# An antibody Fv against plant ribosomal protein L38

Target, 60S ribosomal protein L38 from flowering plants: MPKQIHEIKDFLLTARRKDARSVRIKRTKDAVKFKVRCSKYLYTLCVFDADKANKLKQSLPPGPCLHFIHLFHY

Starting Fv: VH: QVQLVQSGAEVKKPGSSVKVSCKSSGGDFYFYVVSWVRQAPGQGLDWMGGILPVRGKTAYAQKFQGRVTISADIFSNTAYMELNSLTSEDTAVYFCARALSPKHRPALAVWGQGTTVTVSS VL: QSALTQPPAVSGTPGQRVTISCSGSDSNIGSGDVNWYQQFPGTAPKLLIYSNNKRPSVVPDRFSGSKSGTSASLAISGLQSEDEAEYYCAAVERSRDILVFGGGTQLTVL

A model of the two together, with the target as the first chain:
């Protein structure tokens, strides 16, 4: 069952969990959804602010896998 | 315009530790790599390490590996740098700097005012 | 000692064009972007050039950057007395996922 996250900061805490494995990004007509897969649940954040959605997307790795992040590599 | 405000000057004894804070006036700092750069008197810039707050990912220059810890609190928009086992060679001005954009991570566009740390007996 | 080599000093007269070199290796300048910083005494550095040749909007267009192979260059045209400062190049060291600075170049305007 998906779980909703309502604040960007709470999503970031969830994405920083040791059991967070991947993130997926889905655009809808009025929002961008960020989905983080953890061991038990799929957590979803809806971002309606286009500027914040772009900044969040740029701060994440280009693929779904969170554990391939480098500080300066894409 | 975003400003980075650092904690005040510190005078420390050899063998002790220092923790410098860096608070962003903007609410979005957690999207950006924050770097720590020091400059000893009359010397050049020396990158110590950095953090990407969204993942808590850190990297450290070899020179500081094992002595430095960089962290961030996304709720207070504050980054921290802690340097342990201080010697007189650690006397320097310590800067925090934020990346230009979430993707231009090595481009250090916004700088704090610097924190002078003096290590003396 | 720096992974990126800069001349320790350069000088010029007002109106001239000066260049500051930055020499690295395949694992830093050769595989990524170069940034440049300007620093006046007693102040924090200021981003002057990013992505090899791009200027922040507040930086005058007489500052330009270029990169070729494992070397980069900062050029200052129409040299002014206010350009007297320390200049640093920087790049990512990709083998270690860290940032490195050059040793710095003091520009004197005669």
């Amino acid at each position: 069952m998906p779980k909703q996250i309502h604040e960007i900061k709470d999503f970031l805490l969830t994405a920083r969990r040791k059991d967070a494995r991947s993130v997926r990004i889905k655009r809808t007509k009025d929002a961008v959804k960020f989905k983080v897969r953890c061991s038990k649940y799929l957590y979803t954040l809806c971002v309606f602010d286009a500027d914040k959605a772009n900044k969040l997307k740029q701060s994440l790795p280009p693929g779904p896998c969170l554990h391939f992040i480098h500080l300066f590599h894409y | 315009q975003v400003q980075l405000v650092q904690s005040g000057a510190e005078v420390k004894k050899p063998g002790s530790s220092v923790k410098v804070s860096c608070k962003s006036s903007g609410g979005d700092f957690y999207f950006y790599v924050v770097s720590w750069v020091r400059q000893a008197p009359g010397q050049g810039l020396d990158w110590m390490g950095g953090i990407l707050p969204v993942r808590g990912k850190t990297a450290y220059a070899q020179k500081f590996q094992g002595r430095v810890t960089i962290s961030a609190d996304i709720f207070s928009n504050t980054a921290y740098m802690e340097l342990n086992s201080l010697t007189s060679e650690d006397t320097a001005v310590y800067f925090c700097a934020r990346a230009l954009s979430p993707k231009h991570r090595p481009a250090l566009a916004v700088w704090g005012q610097g924190t002078t740390v003096t290590v003396s007996s | 000692q720096s992974a990126l080599t800069q001349p320790p000093a350069v000088s010029g007269t007002p109106g001239q064009r000066v260049t500051i070199s930055c020499s690295g290796s395949d694992s830093n300048i050769g595989s990524g972007d170069v940034n440049w910083y300007q620093q006046f005494p007693g102040t924090a550095p200021k981003l002057l050039i990013y992505s090899n040749n791009k200027r922040p909007s507040v930086v005058p267009d007489r500052f330009s950057g270029s990169k070729s192979g494992t070397s980069a260059s900062l050029a200052i045209s129409g040299l002014q007395s206010e350009d007297e400062a320390e200049y640093y190049c920087a790049a990512v060291e990709r083998s270690r996922d860290i940032l490195v600075f050059g040793g710095g170049t003091q520009l004197t305007v005669l």

Numbering runs sequentially along each chain. The target site combines two helical stretches, Ile8 to Arg16 and Asp51 to Ser59, with loops that include Leu66 to His73. All structures and binding effects here are computed, and only experiments could confirm them.

Each variant is compared with the parent sequence, the best design up to that point.

## 1. Heavy-chain position 54

Does Val54→Ile undermine what the parent sequence does well?

Prediction: No, it keeps pace. Both CDR-H2 side chains rest against target Leu12 and Ser59, so the extra carbon seems to add little. Valine stays.

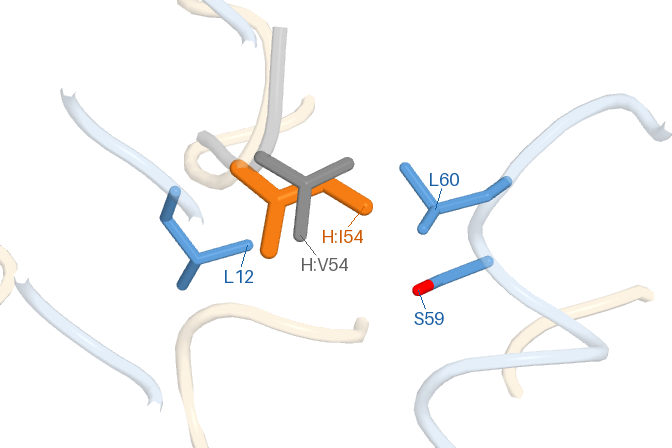
Heavy-chain Val54→Ile with target Leu12, Ser59 and Leu60; the old side chain is gray, the new one orange and the target blue. Each close-up shows one of several predicted models, with close polar atoms joined by dashes; a bond that most other predictions lack is treated as absent in the text.

## 2. Heavy-chain positions 50 and 106

Will the Gly50→Ile + Pro106→Met variant bind worse?

Prediction: Yes, worse. In the parent, CDR-H2 Gly50 grazes target Leu71 and CDR-H3 Pro106 lies against target Phe72. The variant yields no reliable pose, so neither replacement can be singled out.

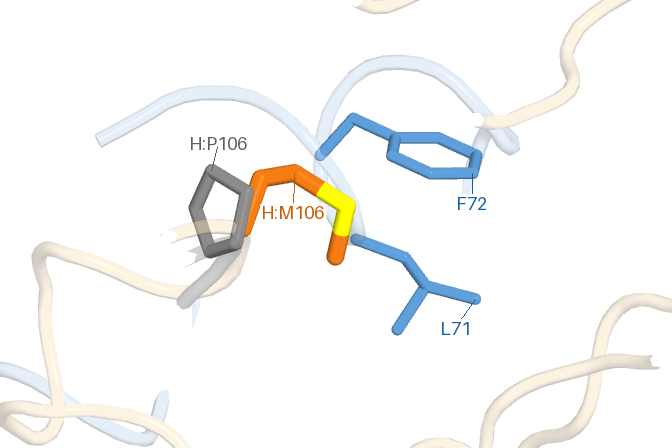
Heavy-chain Pro106→Met with target Leu71 and Phe72.

## 3. Heavy-chain position 52

Is binding gained or reduced with Leu52→Gly?

Prediction: Gained, by a large margin. The CDR-H2 leucine only brushes target Ser59 and Leu71, and glycine brushes just Leu71. Heavy-chain Val33, Pro53 and Val54 now reach target Phe72, Ser59 and Leu60, respectively, although Pro53 loses its backbone hydrogen bond to target Arg16. Removing bulk probably lets the loop settle closer. This becomes the parent sequence.

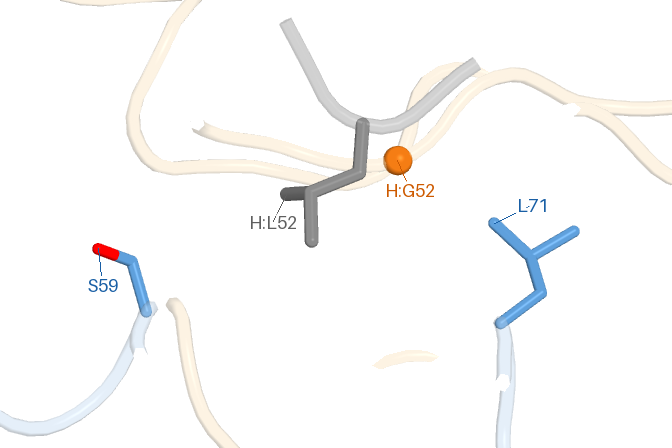
Heavy-chain Leu52→Gly with target Ser59 and Leu71.

## 4. Heavy-chain position 30

Would Tyr30→Glu tighten or loosen the grip?

Prediction: Tighten it. This CDR-H1 position gives up target Ile8 but keeps Lys9 and Leu12, while heavy-chain Asp28 gains a salt bridge to target Lys52. Negative charge plausibly suits this lysine-rich patch. Glu30 is carried forward.

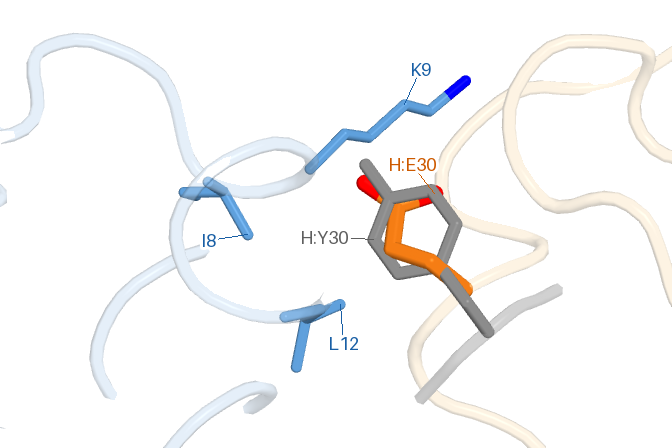
Heavy-chain Tyr30→Glu with target Ile8, Lys9 and Leu12.

## 5. Heavy-chain position 50

Does Gly50→Trp undermine the parent's hold?

Prediction: Yes, severely. Tryptophan presses on target Leu71, which glycine hardly reaches, but heavy-chain Val33 loses that residue and heavy-chain Lys57 loses target Ile69. The large ring appears to crowd out its neighbors.

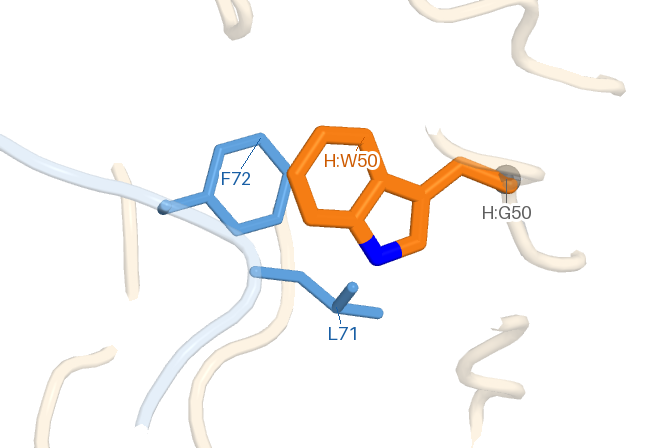
Heavy-chain Gly50→Trp with target Leu71 and Phe72.

## 6. Heavy-chain position 50

Is the Gly50→Leu variant going to bind worse?

Prediction: Yes, worse. Leucine meets target Leu71 and Phe72, but heavy-chain Trp47 loses both and Val33 loses its Leu71 contact. All three larger residues tried here accompany a decline, suggesting that glycine leaves room the target loop needs.

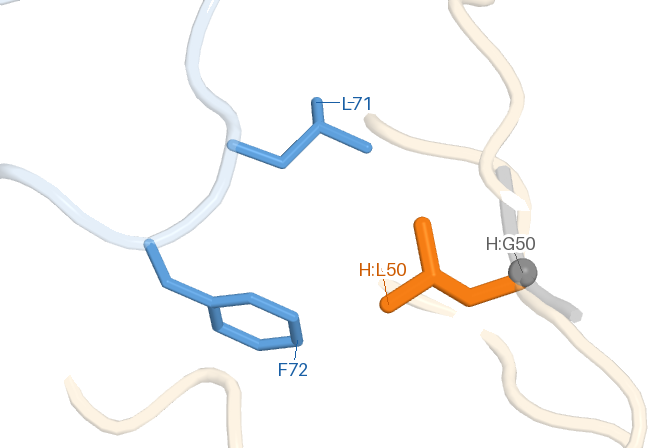
Heavy-chain Gly50→Leu with target Leu71 and Phe72.

## 7. Heavy-chain position 102

Is binding gained or reduced with Pro102→Val?

Prediction: Reduced. Either residue contacts target Lys55, Gln58 and Ser59, but heavy-chain Arg105 loses its hydrogen bond to the Gln58 backbone. Proline's rigid ring may hold CDR-H3 in shape.

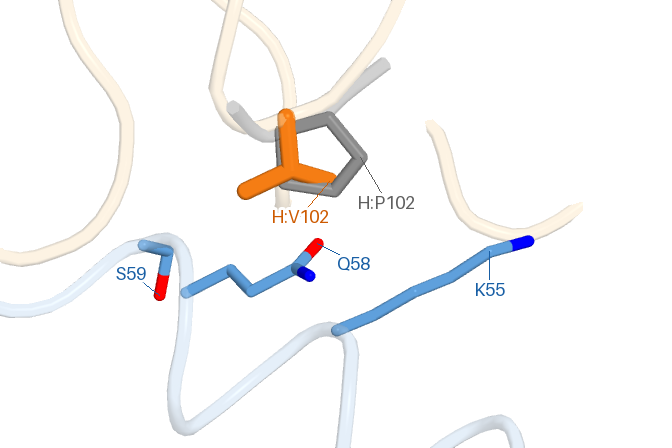
Heavy-chain Pro102→Val with target Lys55, Gln58 and Ser59.

## 8. Heavy-chain position 56 and light-chain position 99

Would heavy-chain Gly56→Ile + light-chain Leu99→Asn tighten or loosen the grip?

Prediction: Tighten it. Where glycine skims target Arg16, isoleucine gives CDR-H2 a nonpolar surface against target Ile69 and Leu71. In CDR-L3, asparagine touches target Phe72 as leucine does. Heavy-chain Val54 trades target Leu60 for Ala15 and Arg16. The added packing may help, but neither replacement is tested alone. Both enter the parent sequence.

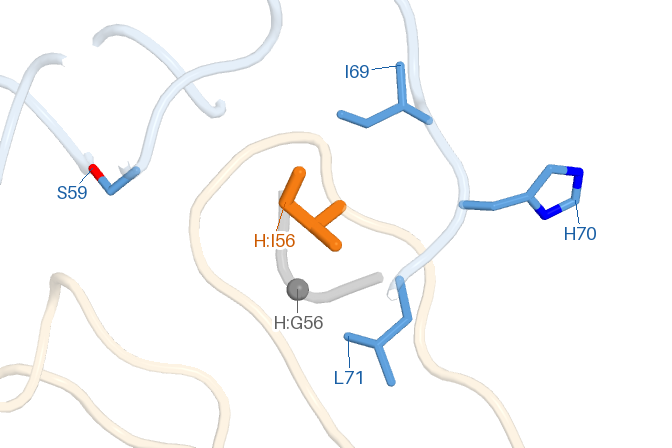
Heavy-chain Gly56→Ile with target Ser59, Ile69, His70 and Leu71, the old binder overlaid on the new pose.

## 9. Heavy-chain position 34 and light-chain position 28

Does heavy-chain Val34→Ile + light-chain Asn28→Asp undermine binding?

Prediction: Yes, greatly. Neither position, in CDR-H1 or CDR-L1, steadily touches the target before or after. Yet heavy-chain Tyr32 loses its hydrogen bond to target Lys55, and heavy-chain Val54 leaves target Ala15 and Arg16. The effect looks indirect, and either replacement could be responsible.

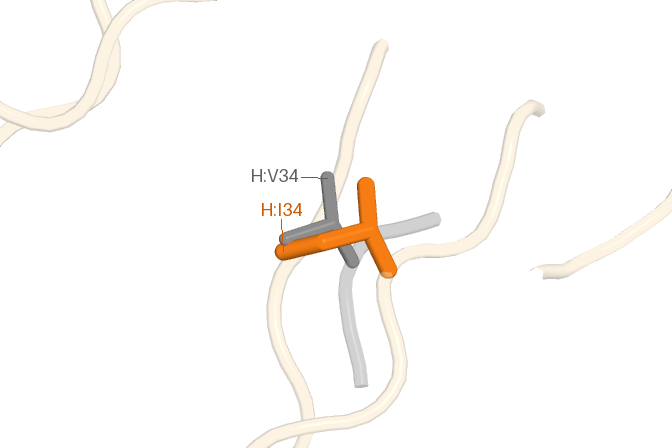
Heavy-chain Val34→Ile, with no target residue near enough to draw.

## 10. Heavy-chain positions 54 and 103

Will the Val54→Gly + Lys103→His variant bind worse?

Prediction: Yes, far worse. Glycine gives up most of valine's packing on target Leu12, Ala15 and Arg16, and in CDR-H3 histidine scarcely reaches target Gln58, where lysine rests. Heavy-chain Arg55 also loses hydrogen bonds to the backbone of target Arg17 and Ala20. Both replacements thin the interface, so both may contribute.

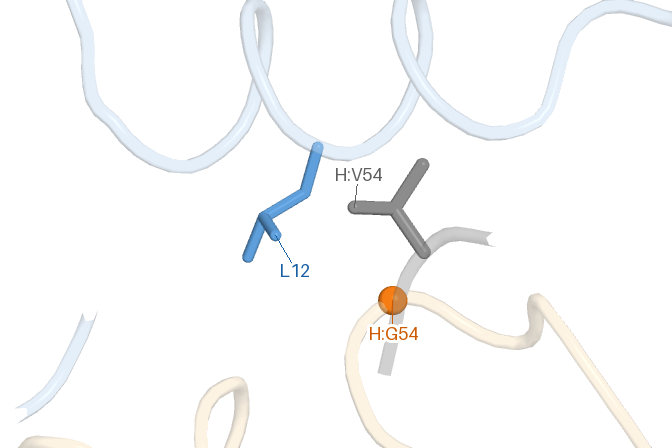
Heavy-chain Val54→Gly with target Leu12, the old binder overlaid on the new pose.

## 11. Heavy-chain position 29

Is binding gained or reduced with Phe29→Ile?

Prediction: Sharply reduced. Neither side chain makes lasting contact with the target. However, heavy-chain Asp28 loses its salt bridge to target Lys52, and heavy-chain Arg55 its bonds to the backbone of target Ala15 and Leu66. The aromatic ring may brace CDR-H1 from within.

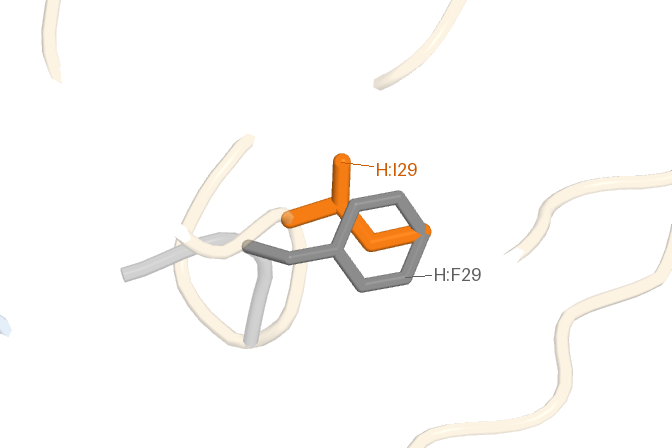
Heavy-chain Phe29→Ile, the old binder overlaid on the new pose, with no target residue near enough to draw.

## 12. Heavy-chain position 30

Would Glu30→Gln tighten or loosen the grip?

Prediction: Loosen it. Glutamine keeps target Leu12 but lets go of Lys9. Because it resembles glutamate in size and lacks the charge, electrostatic attraction is the likely difference.

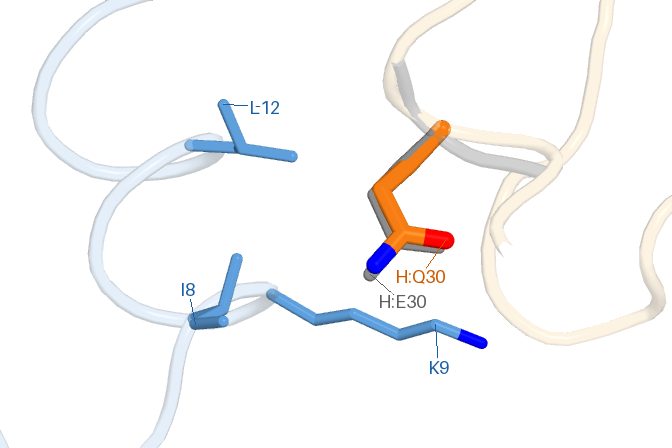
Heavy-chain Glu30→Gln with target Ile8, Lys9 and Leu12.

## 13. Heavy-chain position 54

Does Val54→Leu undermine the parent's hold?

Prediction: Yes, badly. Leucine keeps target Leu12 but exchanges Ala15 and Arg16 for Phe68. Next door, heavy-chain Arg55 loses hydrogen bonds to the backbone of target Ala15, Arg17 and Ala20. Since isoleucine is tolerated in the starting design, branching near the backbone may matter more than size alone.

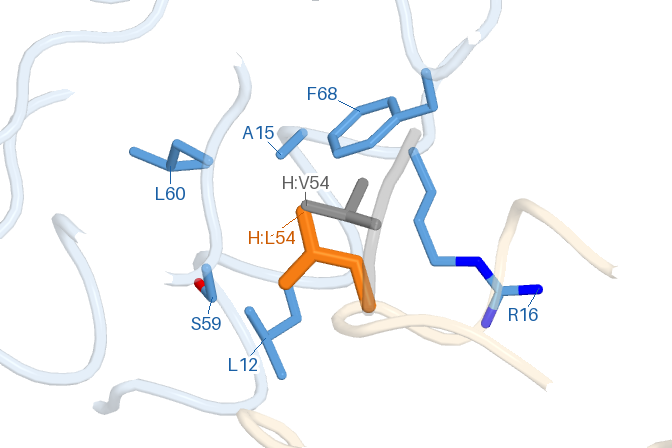
Heavy-chain Val54→Leu with target Leu12, Ala15, Arg16 and Phe68.

## 14. Light-chain positions 33 and 96

Is the Asp33→Asn + Arg96→Leu variant going to bind worse?

Prediction: Yes, worse. The replacements remove charges from CDR-L1 and CDR-L3, at positions with no stable target contact in either design. Heavy-chain Val54 slips off target Ala15 and Arg16, but the contacts do not explain why.

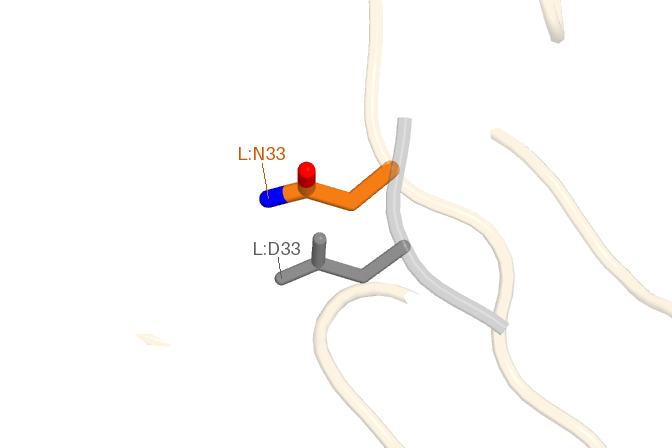
Light-chain Asp33→Asn, with no target residue near enough to draw.

## 15. Heavy-chain position 30

Is binding gained or reduced with Glu30→Tyr?

Prediction: Reduced. Restoring tyrosine adds target Ile8 to the contacts with Lys9 and Leu12, but heavy-chain Asp28 loses its salt bridge to target Lys55. Again, charge seems more valuable here than extra packing.

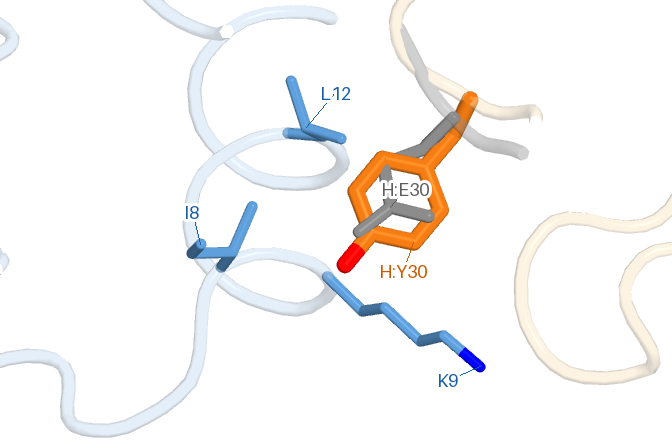
Heavy-chain Glu30→Tyr with target Ile8, Lys9 and Leu12.

## 16. Light-chain position 97

Would Asp97→Ser tighten or loosen the grip?

Prediction: Neither, likely. The CDR-L3 aspartate touches target His70 and Leu71 and hydrogen-bonds to the backbone of Leu71 and Phe72. Serine keeps only His70, and the contacts leave it unclear why this costs so little. Aspartate stays.

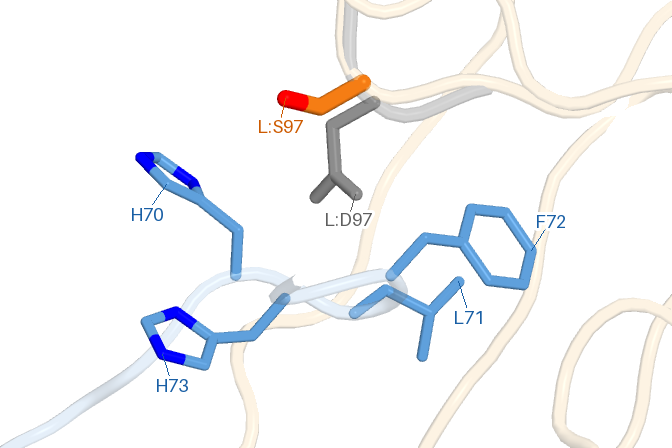
Light-chain Asp97→Ser with target His70, Leu71, Phe72 and His73.

## 17. Heavy-chain position 102

Does Pro102→Val undermine the current parent sequence?

Prediction: Yes, by a wide margin. Valine again keeps proline's contacts with target Lys55, Gln58 and Ser59. This time heavy-chain Tyr32 loses its hydrogen bond to target Lys55, and heavy-chain Val54 leaves target Ala15 and Arg16. Both results fit a shaping role for proline.

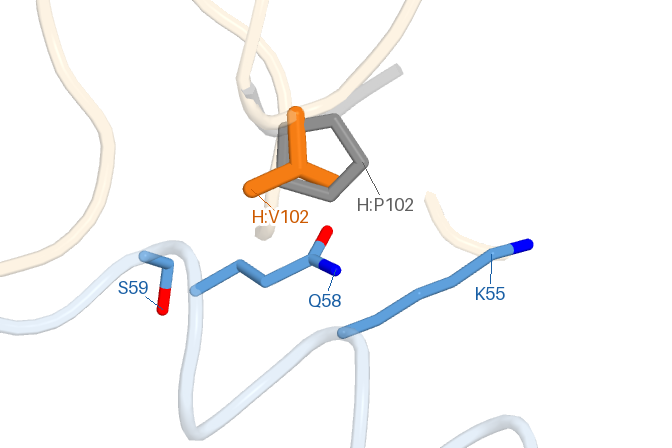
Heavy-chain Pro102→Val with target Lys55, Gln58 and Ser59.

## The best design and what the target favors

Variant 8 is best overall, carrying heavy-chain Tyr30→Glu + Leu52→Gly + Gly56→Ile and light-chain Leu99→Asn. It is predicted to bind far better than the starting Fv, with moderate confidence in the modelled interface.

Final Fv: VH: QVQLVQSGAEVKKPGSSVKVSCKSSGGDFEFYVVSWVRQAPGQGLDWMGGIGPVRIKTAYAQKFQGRVTISADIFSNTAYMELNSLTSEDTAVYFCARALSPKHRPALAVWGQGTTVTVSS VL: QSALTQPPAVSGTPGQRVTISCSGSDSNIGSGDVNWYQQFPGTAPKLLIYSNNKRPSVVPDRFSGSKSGTSASLAISGLQSEDEAEYYCAAVERSRDINVFGGGTQLTVL

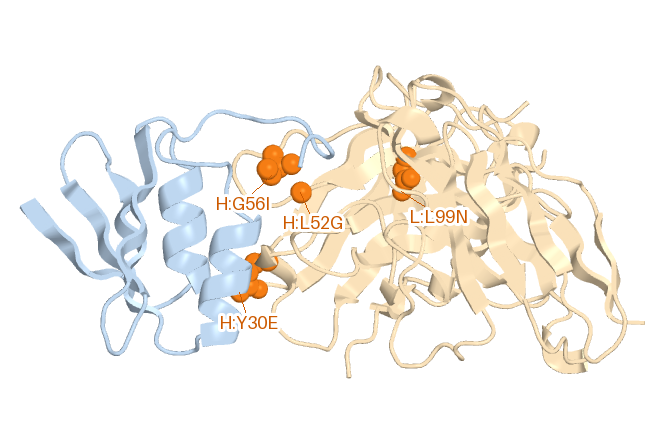
The final complex, with the target pale blue, the binder pale orange and side chains that differ from the start as orange spheres.

The predictions favor acidic residues facing the target's lysines: heavy-chain Glu30 beside Lys9, and Asp28 pairing with Lys52 and Lys55. The target's helices suit nonpolar heavy-chain partners, including Phe31, Pro102 and a β-branched residue at 54. Heavy-chain Arg55 supplies hydrogen bonds to the target backbone. Target Ile69, Leu71 and Phe72 are covered by heavy-chain Val33, Trp47, Ile56 and Pro106, with glycines at 50 and 52 apparently leaving room. Light-chain position 97 tolerates aspartate or serine.

The models disfavor bulk at heavy-chain 50 or 52, leucine at 54, and loss of the charge at 30. They also favor keeping heavy-chain Phe29 and Pro102, which seem to support the loops that carry the interface.